The binder, an antibody Fv, covered a patch of beta strands, a neighboring helix and the C-terminal tail of a DUF2642 domain-containing protein from Syntrophomonadaceae. On this surface, exposed hydrophobic side chains lay among charged ones.

Target sequence: MKSNKVSLWLRDDYQMLADYMVGNRVERILSLTETHIILLMEDNVIIKFSHLEDELIFDIELPPV

Starting design: VH: EVQLQQSGPDLVKPGASVKISCKTSGYDFTRSGMHWVKQSHGKSLEWIGGILTRSGKTSYNQKFKDKATMTVDKSSSTGYMELRSLTSEDSAVYYCTRSLGYRTLFATLSYWGQGTLVTVSS VL: DIQMTQTTSSLSASLGDRVTITCSASQGVDVDLNWYQQKPDGTVKLLIYYTDLLVSGVPSRFSGSGSGTDYSLTISNLEPEDIATYYCQQNSGLPVTFGGGTKLEIK

Modelled complex:
Amino acid sequence: MKSNKVSLWLRDDYQMLADYMVGNRVERILSLTETHIILLMEDNVIIKFSHLEDELIFDIELPPV
Amino acid sequence: EVQLQQSGPDLVKPGASVKISCKTSGYDFTRSGMHWVKQSHGKSLEWIGGILTRSGKTSYNQKFKDKATMTVDKSSSTGYMELRSLTSEDSAVYYCTRSLGYRTLFATLSYWGQGTLVTVSS
Amino acid sequence: DIQMTQTTSSLSASLGDRVTITCSASQGVDVDLNWYQQKPDGTVKLLIYYTDLLVSGVPSRFSGSGSGTDYSLTISNLEPEDIATYYCQQNSGLPVTFGGGTKLEIK
């Protein structure tokens, strides 16, 4: 994995991911393709991992209400 | 409670511009996306675009790239969409919406504003 | 662009009925398919996301299913408050696109 330019927000992003993943359990895999995986966690948080332009990116979707 | 409160309604003349505001409360404005959706009278919904409120990164539907400009003001938790060079085809209800995604502009549109009626007439 | 089609633009049903609203995509959308309810006053709410995930507070009589290009929304016991227009929306590809809507009326 290539390192991009140092991001001031990388530490926040890691902490954000850890806050929602560490100690949490996967309930279901919503989607799996060659470019992404989308996980439903048991507390209904959705974690997405995607490959974009040589970079692993993630997103977190909190359940509505 | 999550709320998106839109400005308007607006009655404007052809050729003018309008800027619609969307003031939000009840959630962390900087940890989601804001999207704008057009609904022409009695017609389906069209996605205009989305903006990540933290970075200001935007994605526009190509159809609206030359019509709409989205911006955010983090200090007031408010998003804006300006529509320019108005014609009668721009008469519609415009919604701001909150997406669930935080780092990308995925458009699961979890909360919607009340809509802003824009009427373009001479 | 991924075109979303709701072939039924208007649907009439009786209270207590099971109602199914369908939506098809011009290409697969990988279950990244959402359903919205728009009440006559213009209020729009997300009902279901990722095909079958029910938003908290939405009555359990609403459910979603589907895969690939074909998706549906089911209301298992129609109530007066369900009078609305229902839109599907794909989020698999840009631009994000919506179906044309299905207006549900009580007969």

At the outset, CDR-H3 ran along the target strand carrying Asp59 and Glu61 and reached Asp13 and Met16 on the helix, while VL covered target Leu30, Ile38, Leu40 and Ile46. Binder residues are labeled VH or VL, all others belong to the target, and numbering is sequential along each chain. Both the structures and the changes in binding were computed, and neither was checked by experiment.

## VL Leu53 to Ile

VL Leu53, in CDR-L2, rested against target Leu30 and Leu40. Isoleucine was predicted to weaken binding and was not kept. It reached both leucines, but VL Tyr50 lost its hold on Glu61, so branching nearer the backbone may have disturbed the loop.

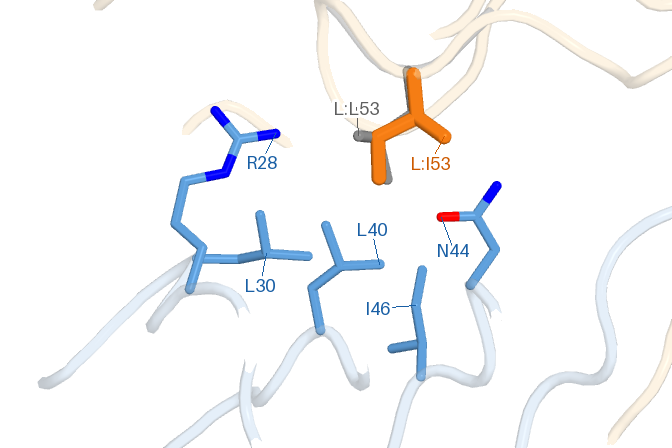
VL Leu53 to Ile near target Leu30 and Leu40, with the old side chain gray, the new one orange and target residues blue. Throughout, dashed lines are the polar contacts of just the one model drawn; the description keeps to bonds found in a majority of the models.

## VL Asp32 to Glu

In CDR-L1, VL Asp32 had no lasting contact with the target. The substitution was predicted to strengthen binding and was carried forward. Glutamate lay against Ile38, probably because its extra methylene brought that strand within reach.

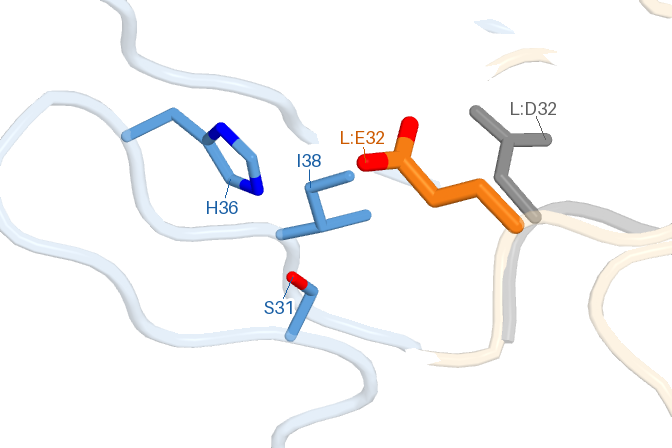
VL Asp32 to Glu, with target Ser31, His36 and Ile38.

## VH Phe106 to Leu

VH Phe106, in CDR-H3, only grazed target Lys48. Leucine was predicted to be helpful and joined VL Glu32 in the best design so far. A backbone hydrogen bond to Lys48 appeared, but such a bond does not require leucine, so the contacts left the gain largely unexplained.

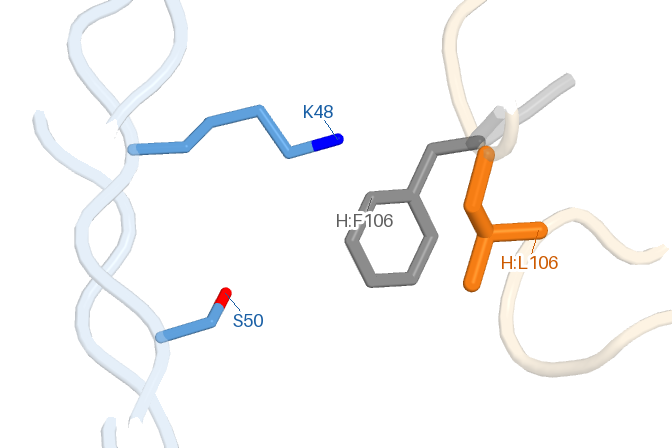
VH Phe106 to Leu beside target Lys48 and Ser50.

## VH Leu100 to Tyr

VH Leu100, also in CDR-H3, sat against target Glu61 and Pro64. With tyrosine, predicted binding weakened, so leucine stayed. The ring touched Glu61 and Leu62 but left Pro64, suggesting a poorer fit where the strand gave way to the tail.

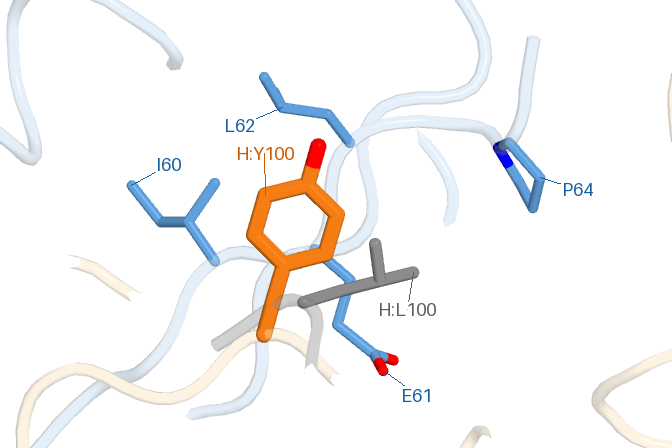
VH Leu100 to Tyr among target Glu61, Leu62 and Pro64.

## VH Thr108 to Arg

VH Thr108 in CDR-H3 held target Glu61 through backbone and side-chain hydrogen bonds. Arginine was predicted to be very harmful. It formed a salt bridge with Glu61 and reached Leu62 and Pro64, but contacts with Met16, Ile60 and Ser31 were lost elsewhere. Making room for it probably shifted several loops.

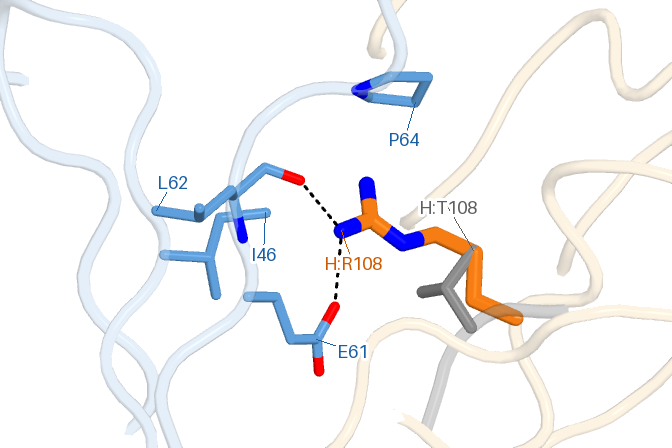
VH Thr108 to Arg, with target Glu61, Leu62 and Pro64.

## VH Tyr102 to Trp and VH Ala107 to Gly

Within CDR-H3, VH Tyr102 touched target Asp13, Met16 and Ile60 and made a backbone hydrogen bond to Asp59, while VH Ala107 brushed Lys48 and Glu61. Together the substitutions were predicted to strengthen binding, and both were kept.

Tryptophan preserved those contacts and added a hydrogen bond to Asp13, glycine remained peripheral, and VH Gly101 now paired with the backbone of Ile60. The indole may have better filled the space between helix and strand, or glycine may have relaxed the loop; neither was tested alone.

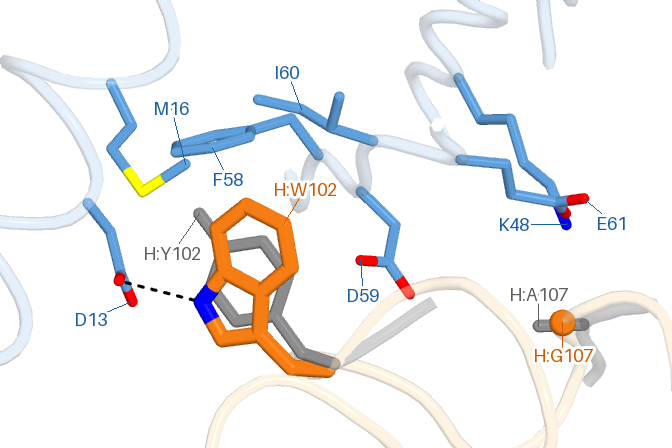
VH Tyr102 to Trp and VH Ala107 to Gly, with target Asp13, Met16, Lys48 and Ile60.

## VH Gly101 to Ser

VH Gly101 supplied that new backbone bond to target Ile60. Serine was predicted to be harmful. It hydrogen-bonded to Asp59 instead, and VH Trp102 lost its bond to Asp13. Close pairing with the strand may have been easier without a side chain.

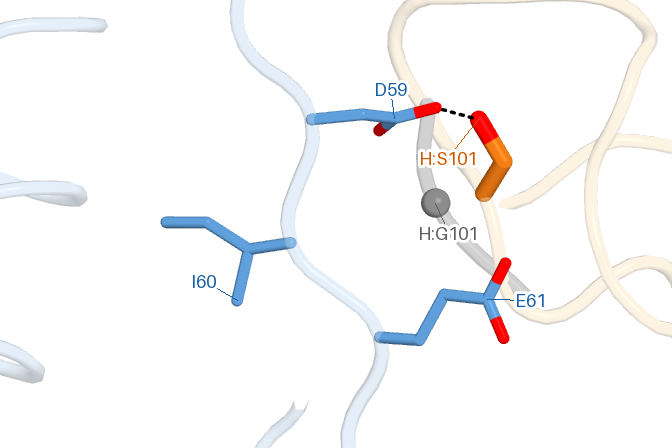
VH Gly101 to Ser alongside target Asp59, Ile60 and Glu61.

## VH Arg54 to Glu

From CDR-H2, VH Arg54 leaned on target Trp9 and formed a salt bridge with Asp13. Reversing its charge was predicted to weaken binding. Glutamate found no stable partner, and neighboring contacts with the helix fell away, plausibly because Asp13 no longer had this positive charge to attract.

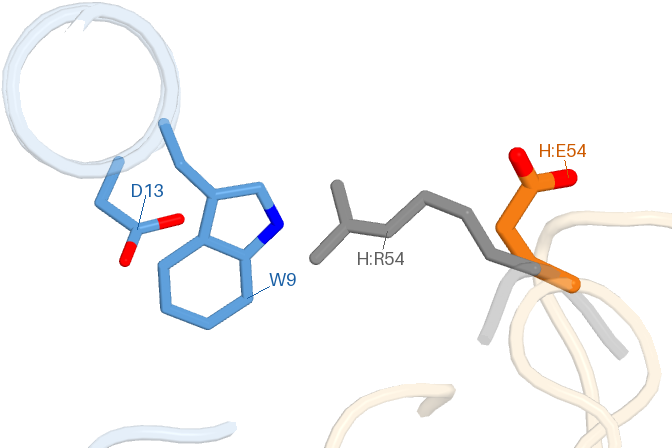
VH Arg54 to Glu near target Trp9 and Asp13.

## VH Leu100 to Ile and VH Gly101 to Arg

VH Leu100 covered target Glu61 and Pro64, and VH Gly101 bonded to Ile60. This variant was predicted to weaken binding greatly. Isoleucine touched only Leu62, while arginine lay across Asp59 and formed a salt bridge with Glu61. The ion pair apparently could not repay the lost proline contact and backbone bond, though the two effects were not separated.

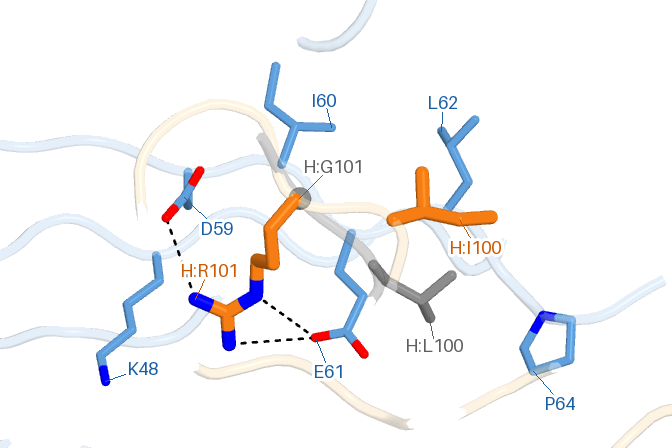
VH Leu100 to Ile and VH Gly101 to Arg, with target Asp59 through Leu62 and Pro64.

## VL Asp30 to Gly and VL Tyr50 to Arg

VL Asp30 in CDR-L1 contacted target Ser31, Thr33 and His36. VL Tyr50 in CDR-L2 covered Leu30, Ile38 and Ile46 and hydrogen-bonded to Lys48 and Glu61. The pair was predicted to be harmful. Glycine disengaged, and arginine made a salt bridge with Glu61 but left Ile38 and sat near the positive Lys48. Lost packing and repulsion could both have contributed.

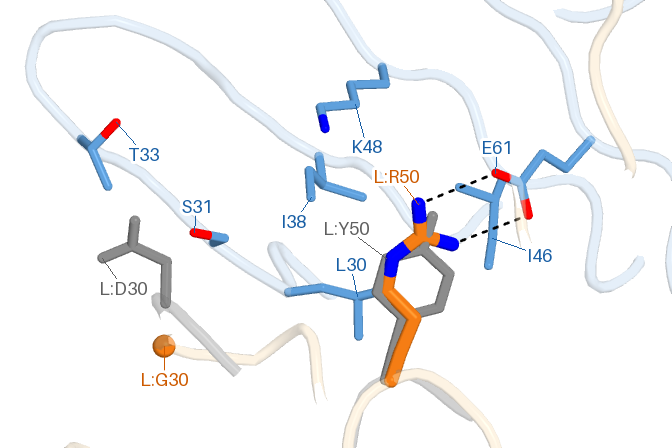
VL Asp30 to Gly and VL Tyr50 to Arg, with target Ser31, Ile38, Lys48 and Glu61.

## VH Leu100 to Arg

VH Leu100 still lay on target Glu61 and Pro64. Predicted binding weakened sharply with arginine, which abandoned both for Leu62 and the backbone of Pro63. VH Gly101 also lost its bond to Ile60. The site seemed to suit a compact hydrophobic residue, despite the nearby acid.

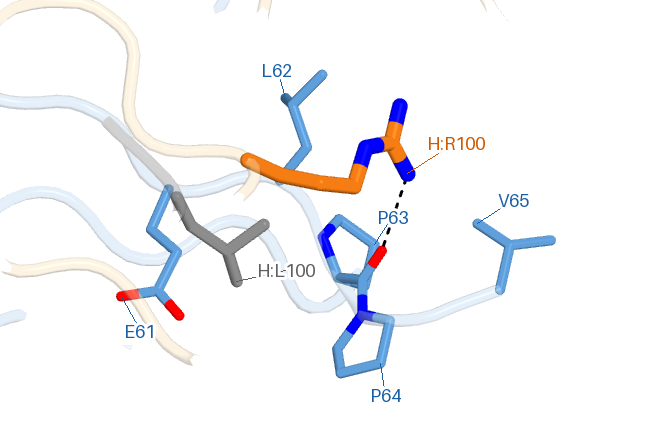
VH Leu100 to Arg beside target Glu61 through Val65.

## VH Thr104 to Lys

VH Thr104 in CDR-H3 touched target Ile57 and gripped Asp59 through backbone and side-chain hydrogen bonds. Lysine was predicted to be severely harmful. It reached Ser50 but gave up the side-chain bond to Asp59 and approached Lys48, probably trading a well-placed hydroxyl for charge repulsion.

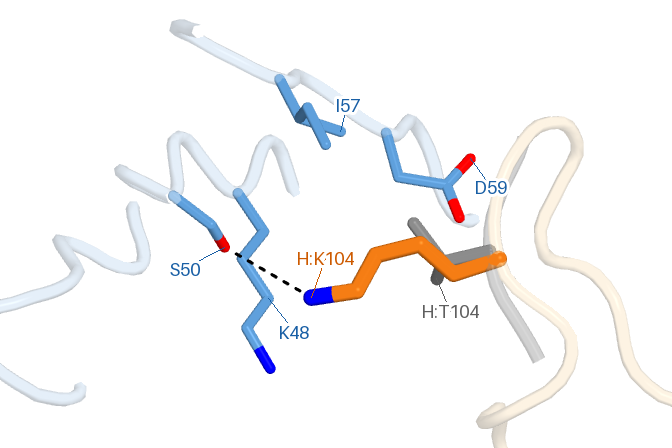
VH Thr104 to Lys among target Lys48, Ser50, Ile57 and Asp59.

## VH Leu100 to Tyr and VL Glu32 to Ser

VH Leu100 contacted target Glu61 and Pro64, and VL Glu32 contacted Ile38. Replacing both was predicted to weaken binding. Tyrosine lay along Ile60 through Leu62, again missing Pro64, and serine scarcely reached Ile38. Either loss could have mattered.

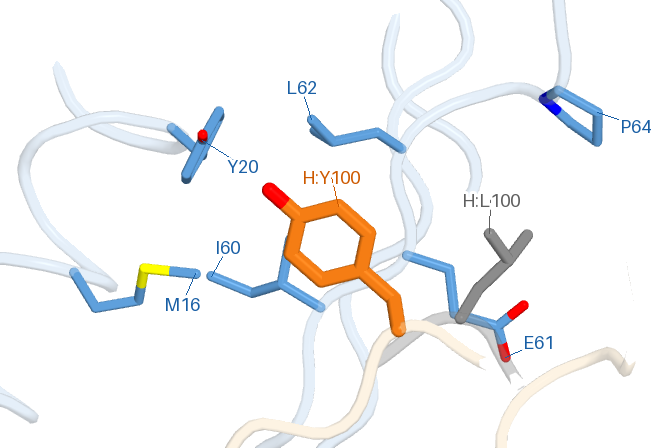
VH Leu100 to Tyr, with target Ile60, Glu61, Leu62 and Pro64.

## VH Arg54 to Ser and VH Leu106 to Phe

VH Arg54 engaged target Trp9 and Asp13, while VH Leu106 had its backbone bond to Lys48. The combination was predicted to be harmful. The restored phenylalanine kept that bond, but serine lost the helix, a likely cost on top of undoing an earlier gain.

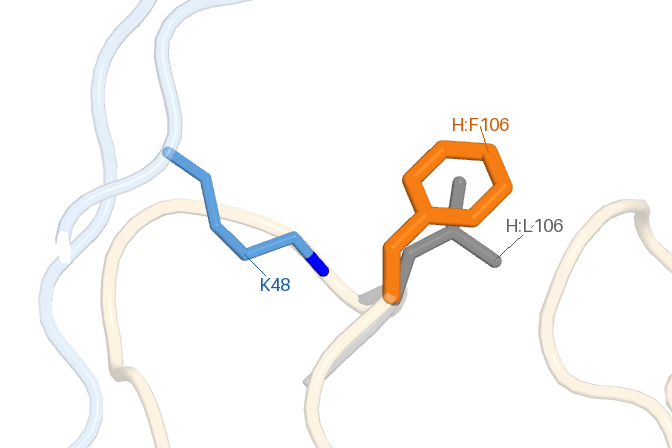
VH Leu106 to Phe next to target Lys48.

## VH Arg54 to Ile

Here VH Arg54, the partner of target Trp9 and Asp13, gave way to a hydrophobic residue. Predicted binding was weaker than for the best design so far. Isoleucine held neither partner, suggesting that the position needed arginine's reach and charge.

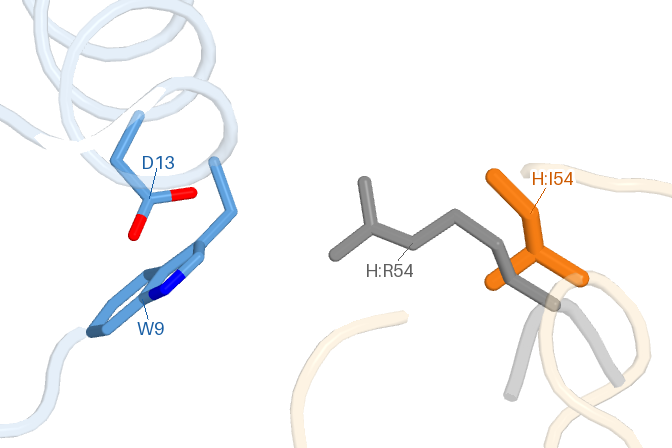
VH Arg54 to Ile, with target Trp9 and Asp13.

## VL Ser56 to Asn

VL Ser56 in CDR-L2 skimmed target Pro64 and Val65. Asparagine was predicted to be harmless, leaving binding about the same, and was not adopted. It merely brushed Pro64, so the position was probably too peripheral to matter much.

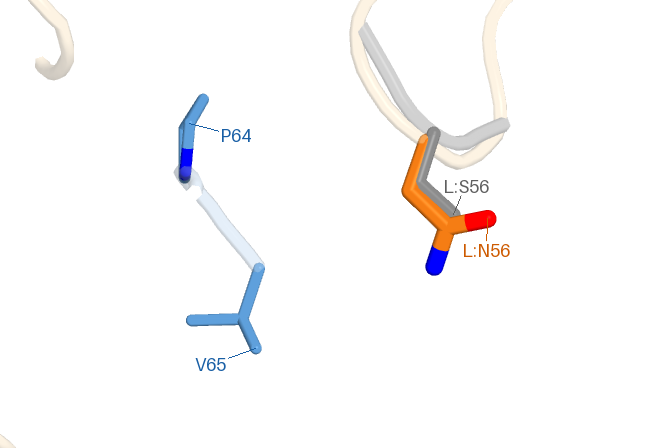
VL Ser56 to Asn near target Pro64 and Val65.

## VH Leu100 to Ser and VH Tyr111 to Asp

Both CDR-H3 residues touched target Pro64, with VH Leu100 also on Glu61 and VH Tyr111 hydrogen-bonded to the backbone of Val65. The variant was predicted to weaken binding. Serine bonded to Glu61 and aspartate made no persistent contact, so releasing the tail was the likely cost.

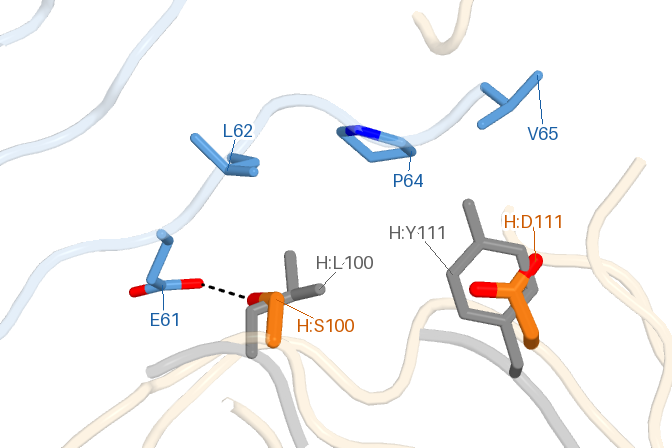
VH Leu100 to Ser and VH Tyr111 to Asp, with target Glu61, Pro64 and Val65.

## The resulting design

The best design overall combined VL Asp32 to Glu, VH Phe106 to Leu, VH Tyr102 to Trp and VH Ala107 to Gly. It was predicted to bind far more strongly than the start, with a confidently modelled interface.

Final design: VH: EVQLQQSGPDLVKPGASVKISCKTSGYDFTRSGMHWVKQSHGKSLEWIGGILTRSGKTSYNQKFKDKATMTVDKSSSTGYMELRSLTSEDSAVYYCTRSLGWRTLLGTLSYWGQGTLVTVSS VL: DIQMTQTTSSLSASLGDRVTITCSASQGVDVELNWYQQKPDGTVKLLIYYTDLLVSGVPSRFSGSGSGTDYSLTISNLEPEDIATYYCQQNSGLPVTFGGGTKLEIK

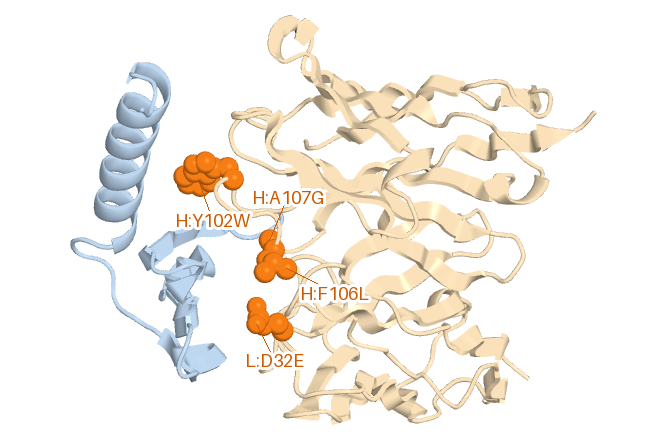
The whole final complex, with the target pale blue, the binder pale orange and side chains that differ from the start as orange spheres.

## What this target wants

The predictions favored a CDR-H3 hydrogen-bonded closely along target Phe58 through Glu61, with glycine at VH 101 and small hydroxyl-bearing threonines at VH 104 and 108. They also favored leucine at VH 106, and tryptophan at VH 102 together with glycine at VH 107. At the helix, long positive side chains at VH 54 and 103 met Asp13. At the tail, VH Leu100 and VH Tyr111 covered Pro64. On the remaining strands, the preferred design had VL Tyr50 spanning hydrophobic and charged partners, VL Leu53 on the exposed leucines, and VL Glu32 long enough to reach Ile38.

The predictions argued against replacing VH Arg54 or giving up the leucine on Pro64. Above all, they disfavored adding arginine or lysine to CDR-H3 along the acidic strand, even where a new salt bridge formed.